Scientist: The target is a DZIP3-like HEPN domain-containing protein from Mytilus.

Target sequence: MALSKVAAMPSLTEEETNFLRFANLLIRISPKAVRIVFDKYFQPCGLNVVLTQSKGKLEFLNQRKILNKSQMDLLYPSQGNSKSSDMDLTLMICLLRNLQKMKIEDLLPAAALISEEADLSRIKYYRNWIAHNTDGYIDKQDFLAMWINVCEVNPHVFN

Starting minibinder: EEEEWSREEMEERMEEVAEKLREIFEGEDEESGGSSSSSSSSSSRAARNLLQIYEKFRALAKDPEALQRMIRKLEEVLN

Here is the predicted structure of the unmutated complex.
Amino acid sequence: MALSKVAAMPSLTEEETNFLRFANLLIRISPKAVRIVFDKYFQPCGLNVVLTQSKGKLEFLNQRKILNKSQMDLLYPSQGNSKSSDMDLTLMICLLRNLQKMKIEDLLPAAALISEEADLSRIKYYRNWIAHNTDGYIDKQDFLAMWINVCEVNPHVFN
Amino acid sequence: EEEEWSREEMEERMEEVAEKLREIFEGEDEESGGSSSSSSSSSSRAARNLLQIYEKFRALAKDPEALQRMIRKLEEVLN
């Protein structure tokens, strides 16, 4: 093991690769999967119809600092309509929780709990976990456990 | 076996990978930086992580085959 480190040219370690795979899943890929779910729930009435009907509630969330000014500007632009393509993961999950009554928790759900709401909760949990990882490394055991938890939530799970 | 990339193709692919890496590391900091932390550690963390990967690119600058393999690996990881 030590000899391979001494002889190797600069390369990505397995642990660096694990971090990049997981971060790519949670930061680049999972917002796309969540957006598909978001659009599914908001499409029957129409996103902008729901936002218009819910303006008082969303202004209350802004007053409580659950939504910030930038998010409110995306929801109620001075020109045009709000689009889910402009929303990040945090905003989409907030609207699913508050306007579609989804039970999306802050804690990691029990592994046996299999539902769309639990899967969204896992995505939220691990997205926050990635944001706090300062080393850019994930060891193999942790990576496999976390990958399995999120991959059951992947586009295959979300339709 | 492996098709050798032109210098222009190498540079184009490297820039595409670099953009994805910036999205990952800047997205990481943006979500955690929503609170009003006055410490510079979260922005310096993203810069540090990107710098580590860029130093690997720099170390491979005189070995085009190794650089191509690393970029191809990153393309696979980030797709």
């Amino acid at each position: 093991m030590a000899l391979s480190k001494v002889a190797a040219m600069p390369s990505l370690t397995e642990e660096e690769t694990n971090f990049l795979r997981f971060a790519n899943l949670l930061i680049r890929i999972s917002p796309k999967a969540v957006r598909i779910v978001f659009d599914k729930y908001f499409q029957p009435c129409g996103l902008n119809v729901v936002l218009t009907q819910s303006k008082g509630k969303l202004e209350f969330l802004n007053q409580r600092k659950i939504l910030n000014k930038s998010q409110m500007d995306l929801l109620y632009p001075s020109q045009g309509n709000s689009k889910s393509s402009d929303m990040d993961l945090t905003l989409m999950i907030c609207l699913l929780r508050n306007l579609q009554k989804m039970k999306i928790e802050d804690l990691l759900p029990a592994a046996a709990l299999i539902s769309e709401e639990a899967d969204l909760s896992r995505i939220k949990y691990y997205r926050n976990w990635i944001a706090h990882n300062t080393d850019g490394y994930i060891d193999k055991q942790d990576f496999l456990a976390m990958w399995i938890n999120v991959c059951e939530v992947n586009p295959h799970v979300f339709n | 076996e492996e098709e050798e990339w032109s210098r222009e193709e190498m540079e184009e692919r490297m820039e595409e990978v670099a953009e994805k890496l910036r999205e990952i590391f800047e997205g990481e900091d943006e979500e955690s930086g929503g609170s009003s932390s006055s410490s510079s550690s979260s922005s310096s963390r993203a810069a540090r992580n990107l710098l580590q990967i860029y130093e690997k690119f720099r170390a491979l600058a005189k070995d085009p085959e190794a650089l191509q393999r690393m970029i191809r690996k990153l393309e696979e990881v980030l797709n």

All structures and binding outcomes here are computed predictions, not measurements.

The first trial is S32W, in the binder's first helix. What happens?

Colleague: It is predicted to be neutral. Serine rests against target A131, while tryptophan spreads over target L89, T90, I93, K124, R127 and N128. However, binder E31 loses its hydrogen bond to target T90 and its packing against R127, which may offset the added surface. The starting design stays.

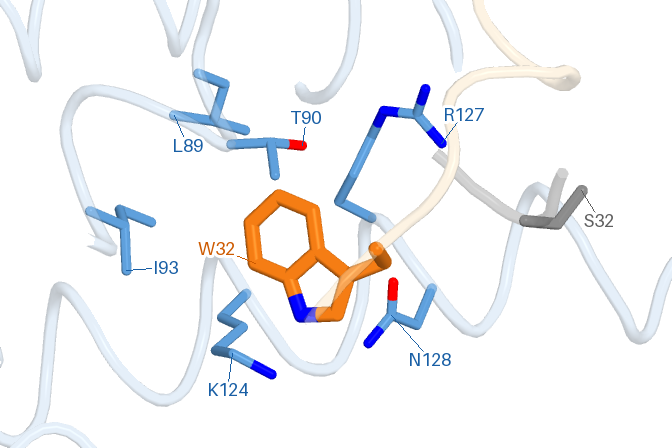
S32W near target L89, T90, R127 and N128, with the old side chain gray, the new one orange and target residues blue. Dashes in these pictures mark polar contacts in a single prediction; the text goes by what most predictions agree on, which may be fewer bonds.

Scientist: What about E28L, one turn earlier in that helix?

Colleague: This mutation is predicted to be beneficial. Glutamate lies against target I130 and A131; leucine keeps both and also reaches target I27. That patch is nonpolar, so it probably suits a hydrocarbon better than a charge that must shed water. E28L is carried forward in the best design so far.

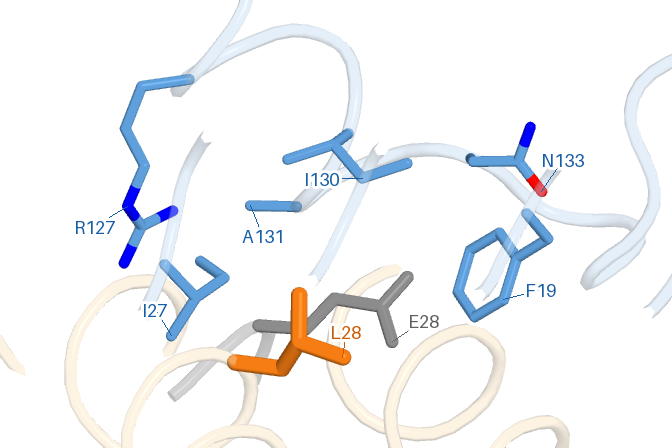
E28L with target F19, I27, I130 and A131.

Scientist: Next come E23W in the first helix, with V77D and L78N in the third.

Colleague: Together they are predicted to be strongly deleterious, and the binder can no longer be placed reliably. Beforehand, binder E23 forms a salt bridge with target R28, and binder V77 and L78 both cover target L20. Losing the charge pair or putting polar groups against that leucine could hurt, but the effects cannot be separated.

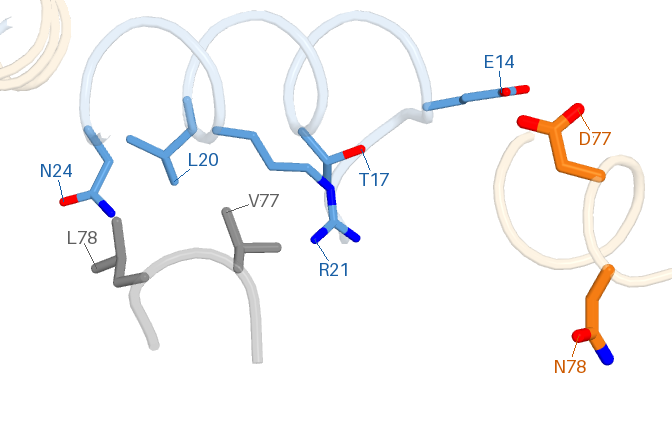
V77D and L78N laid onto the earlier pose, near target T17, L20, R21 and N24.

Scientist: And A46L in the second helix, paired with V77Q?

Colleague: The pair is predicted to be deleterious. Binder position 46 only grazes the target with either side chain. At 77, glutamine keeps valine's contacts with target T17 and R21 but loses L20. The binder also shifts, and its L60 leaves target P10. Poorer nonpolar packing is a plausible cause, though neither mutation is isolated.

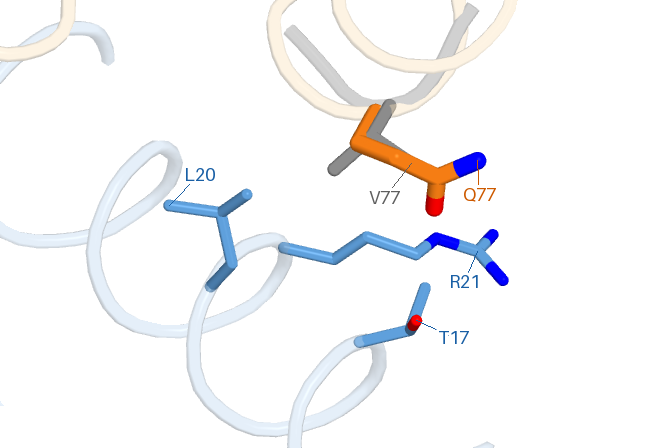
V77Q beside target T17, L20 and R21.

Scientist: How do L74D and V77L, both in the third helix, fare?

Colleague: They are predicted to be highly deleterious, leaving no dependable pose. In the best design so far, binder L74 sits against target L12, where aspartate would probably bury an unpaired charge. Leucine at 77 stays nonpolar, but its different shape could contribute too.

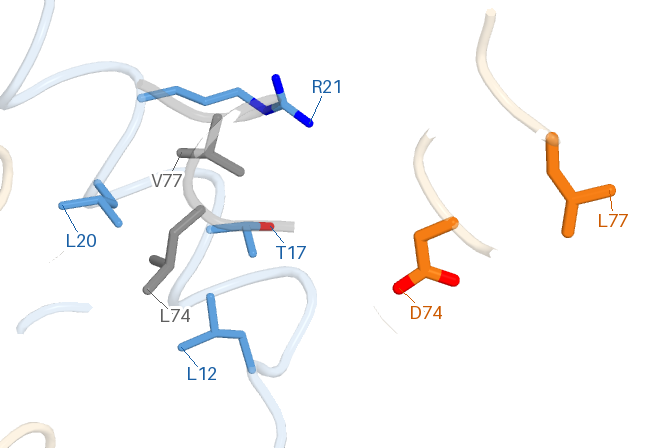
L74D and V77L laid onto the earlier pose, with target L12, T17, L20 and R21.

Scientist: What do Q52M and K56R do in the second helix?

Colleague: Their effect is predicted to be neutral, so neither is kept. Neither glutamine nor methionine at 52 holds a lasting target contact. Arginine at 56 repeats what lysine does, forming a hydrogen bond to the backbone of target S11 and a salt bridge with target E16. Either positive side chain seems to serve.

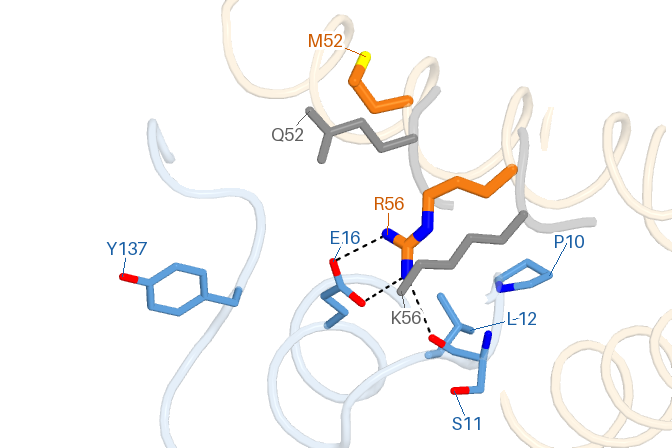
Q52M and K56R with target S11, L12, E16 and Y137.

Scientist: What about S42N, in the loop before the second helix?

Colleague: That is predicted to be neutral. Serine only brushes target A131 and H132, and asparagine makes no consistent contact, so little seems to be at stake. The salt bridge from binder E23 to target R28 disappears without evident cost.

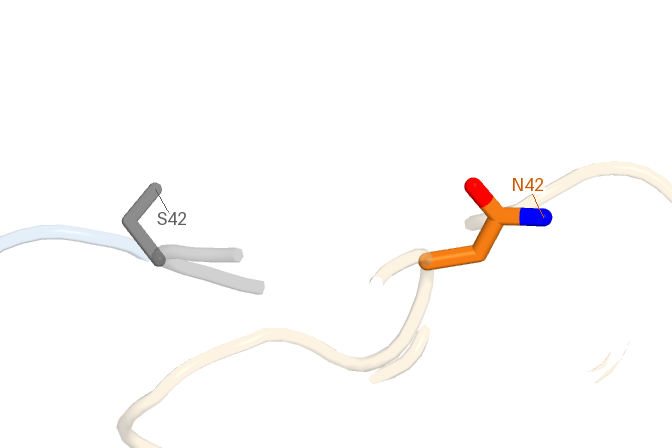
S42N, with no target residue close enough to be drawn.

Scientist: Suppose S32W returns, this time with K56Y.

Colleague: The combination is predicted to be neutral. Binder S32 now has no stable contact, whereas tryptophan meets target T90, K124 and R127 and hydrogen-bonds to N128. Tyrosine at 56 trades lysine's polar links to target S11 and E16 for packing against P10. Gains and losses may cancel, or both may be small.

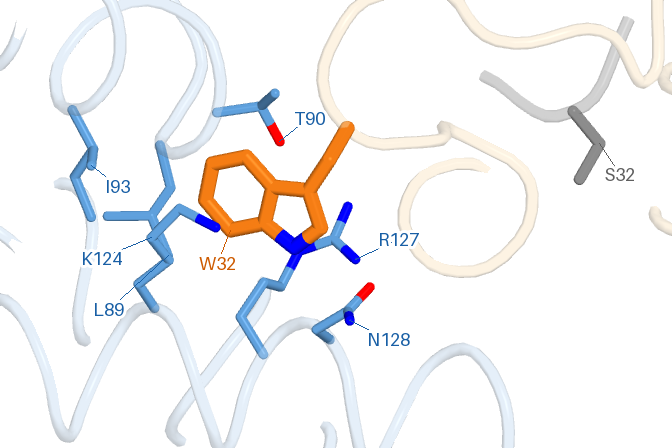
S32W among target T90, K124, R127 and N128.

Scientist: And K20R, in the first helix?

Colleague: It leaves predicted binding about unchanged. Both side chains lie against target R28, and both put a positive charge beside that positive residue, so the swap presumably preserves the packing and the repulsion alike.

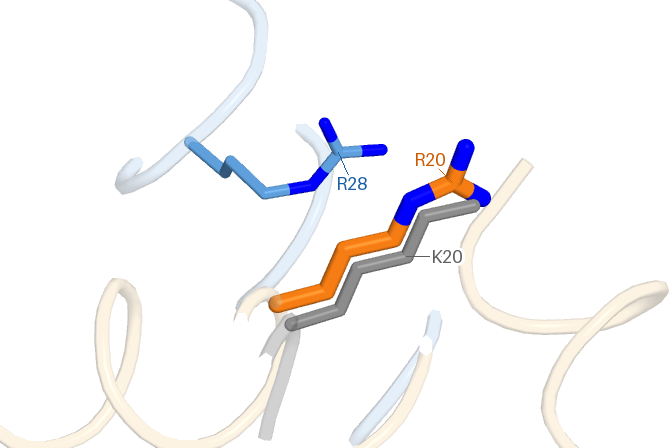
K20R next to target R28.

Scientist: The next trial combines R45Y in the second helix with E76W in the third.

Colleague: These are predicted to be neutral as well. Tyrosine leans on target T134 just as arginine does. Tryptophan at 76 gives up glutamate's salt bridge with target R21 and finds no lasting replacement, which suggests that this bridge is dispensable.

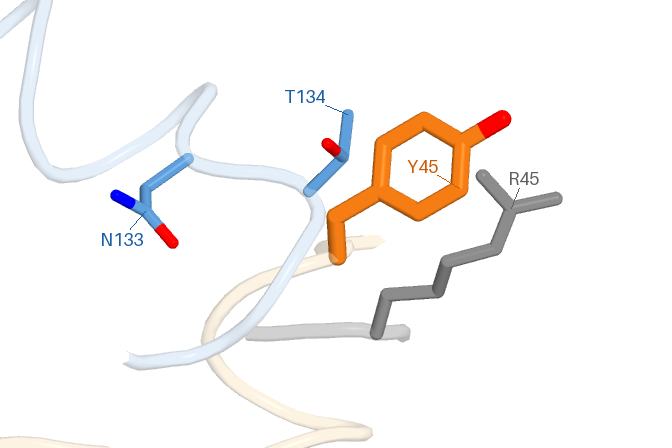
R45Y with target N133 and T134.

Scientist: What does L21E do in the first helix?

Colleague: It is predicted to be severely deleterious, and no trustworthy pose emerges. Binder L21 normally meets target L20. Glutamate probably brings a charge into a nonpolar environment, disturbing either the interface or the packing of the binder's own helices.

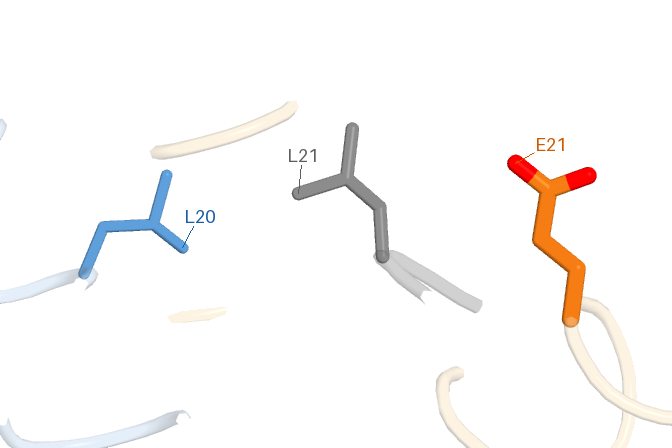
L21E laid onto the earlier pose, beside target L20.

Scientist: And S39Q, in the loop?

Colleague: The prediction is neutral. Neither side chain engages the target consistently. A few contacts appear elsewhere, including binder I24 against target A23, but bring no clear advantage. The best design so far still carries only E28L.

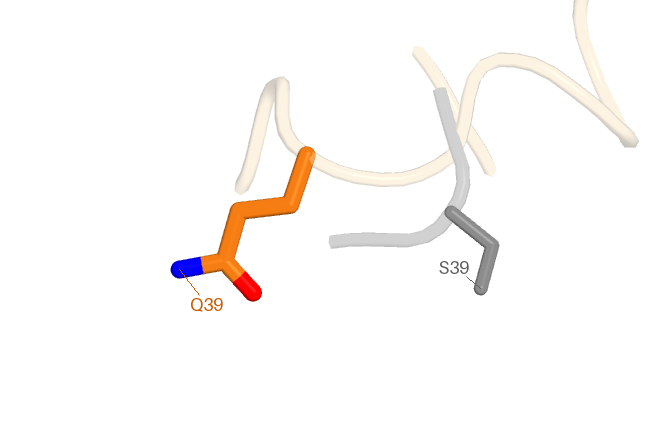
S39Q, with no target residue near enough to show.

Scientist: What happens with L78S, near the end of the third helix?

Colleague: This single mutation is predicted to be strongly deleterious, leaving the binder's placement uncertain. Leucine touches target L20 and N24, and its backbone hydrogen-bonds to target R28. Serine has the same backbone atoms, so the likely loss is the side chain's bulk, which may hold this helix end in place.

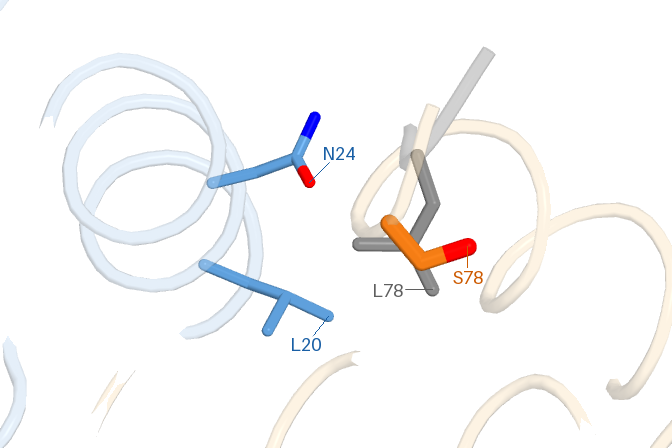
L78S laid onto the earlier pose, near target L20 and N24.

Scientist: How about L78M, together with M70K in the same helix?

Colleague: That pair is also predicted to be strongly deleterious, with no reliable pose. Binder M70 lies against target S11 and L12, so lysine may bring charge to a nonpolar contact. Methionine at 78 remains hydrophobic but lacks leucine's branched shape beside target L20 and N24. Either could be responsible.

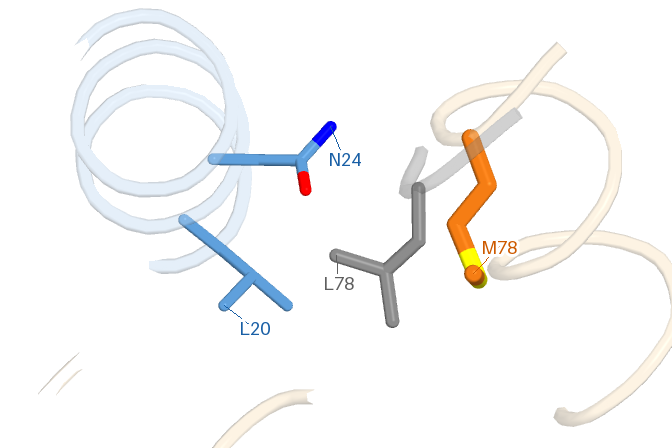
L78M laid onto the earlier pose, near target L20 and N24.

Scientist: Back in the first helix, what about L21I?

Colleague: Isoleucine is predicted to be neutral and is not kept. It loses leucine's steady contact with target L20, while binder F25 gains contacts with target F19 and L20. Set beside L21E, this suggests that nonpolar character at 21 matters more than the direct contact.

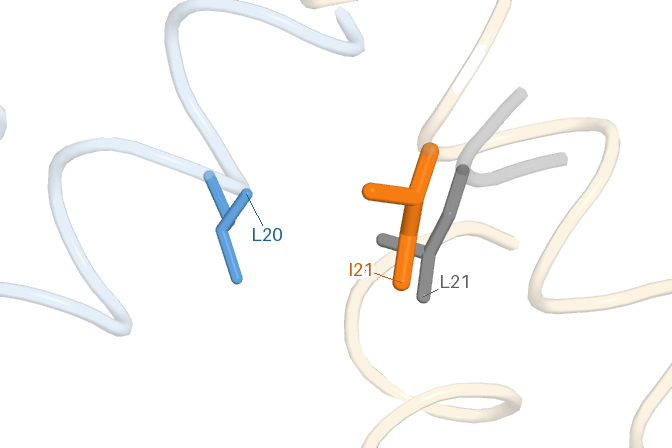
L21I with target L20.

Scientist: Next are Q52R and I53V, neighbors in the second helix.

Colleague: They are predicted to be beneficial, and both join E28L in the best design so far. Their own contacts don't explain it: position 52 has no steady partner before or after, and valine loses isoleucine's contact with target L12. The pose shifts, though, bringing binder I24, F25 and L28 against target A23, L20 and F19, respectively. Better seating of the first helix may be the reason.

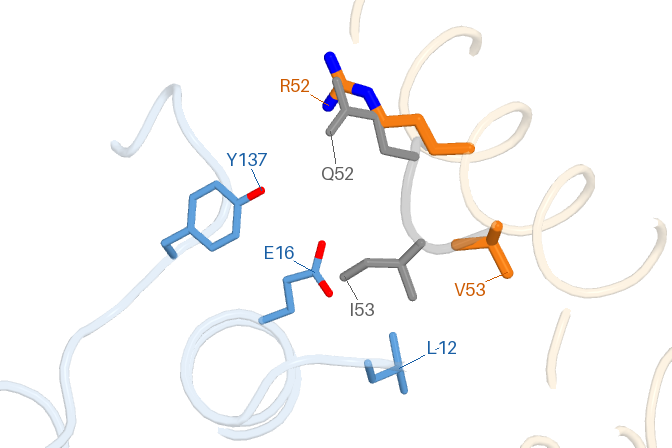
Q52R and I53V with target L12, E16 and Y137.

Scientist: Then N49I and V53I in the second helix, with V77I in the third?

Colleague: This set is predicted to be beneficial, and all of it is carried forward. Asparagine at 49 has no lasting contact, whereas isoleucine reaches target F19, D135 and G136. The restored binder I53 meets target L20, and binder I77 keeps valine's contacts with target T17, L20 and R21. Binder R52 now touches target Y137 and hydrogen-bonds to the backbone of D135. Fuller coverage of target F19 and L20 probably helps, but no single mutation can take the credit.

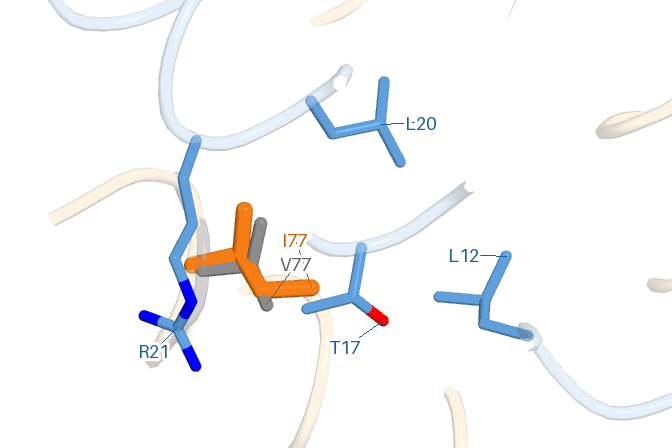
V77I among target L12, T17, L20 and R21.

Scientist: What do K56Y and L78M do on that background?

Colleague: They are predicted to be strongly deleterious, which the contacts hardly explain. Tyrosine stays against target P10, S11 and L12 but loses the salt bridge with E16. Methionine keeps leucine's contacts with target N24 and R28. Elsewhere, binder F25 leaves target F19, and binder I49 and R52 leave target D135. Since K56Y appears earlier in a neutral pair and L78M in a deleterious one, methionine is the likelier cause, though it is never tried alone.

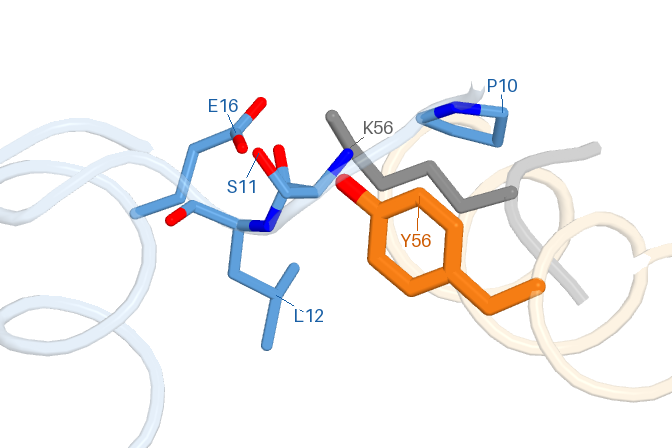
K56Y with target P10, S11, L12 and E16.

Scientist: Which design is best overall?

Colleague: The one carrying E28L, N49I, Q52R and V77I, with position 53 back at isoleucine. Together these mutations are predicted to be strongly beneficial relative to the start, and the interface is modelled with confidence.

Final sequence: EEEEWSREEMEERMEEVAEKLREIFEGLDEESGGSSSSSSSSSSRAARILLRIYEKFRALAKDPEALQRMIRKLEEILN

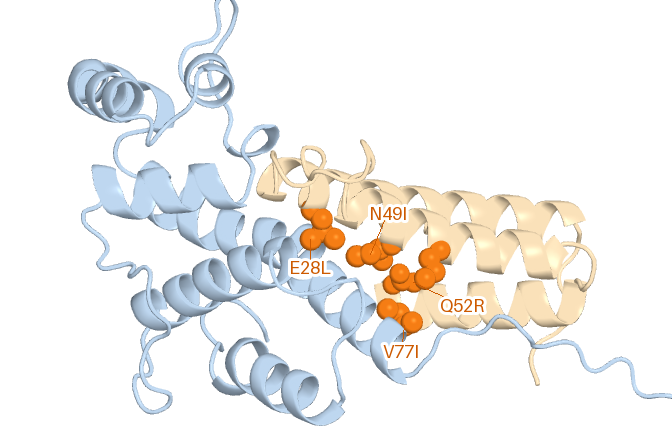
The final complex, with the target pale blue, the binder pale orange and side chains that differ from the start as orange spheres.

Scientist: So what does this target want from a binder?

Colleague: The predictions favor nonpolar cover over target F19, L20, I27, I130 and A131. Leucine at binder position 28 has the clearest support. Binder F25, I49, I53 and I77 complete that surface, while binder M70 and L74 cover target L12, though their individual contributions are not isolated. The predictions also favor keeping leucine at binder 78, and leucine or isoleucine at 21.

Around that center, binder R52 and K56 pair with target E16 in the final model, and binder E23 and E31 with target R28 and R127. Some salt bridges vanish at no predicted cost, so they appear secondary. Loop substitutions and extra aromatic bulk at binder 32 bring no predicted gain. Above all, the predictions favor avoiding a negative charge at binder 21 and a small polar side chain at 78, and, judging from combined mutations, charged or polar residues at 70, 74 and 77.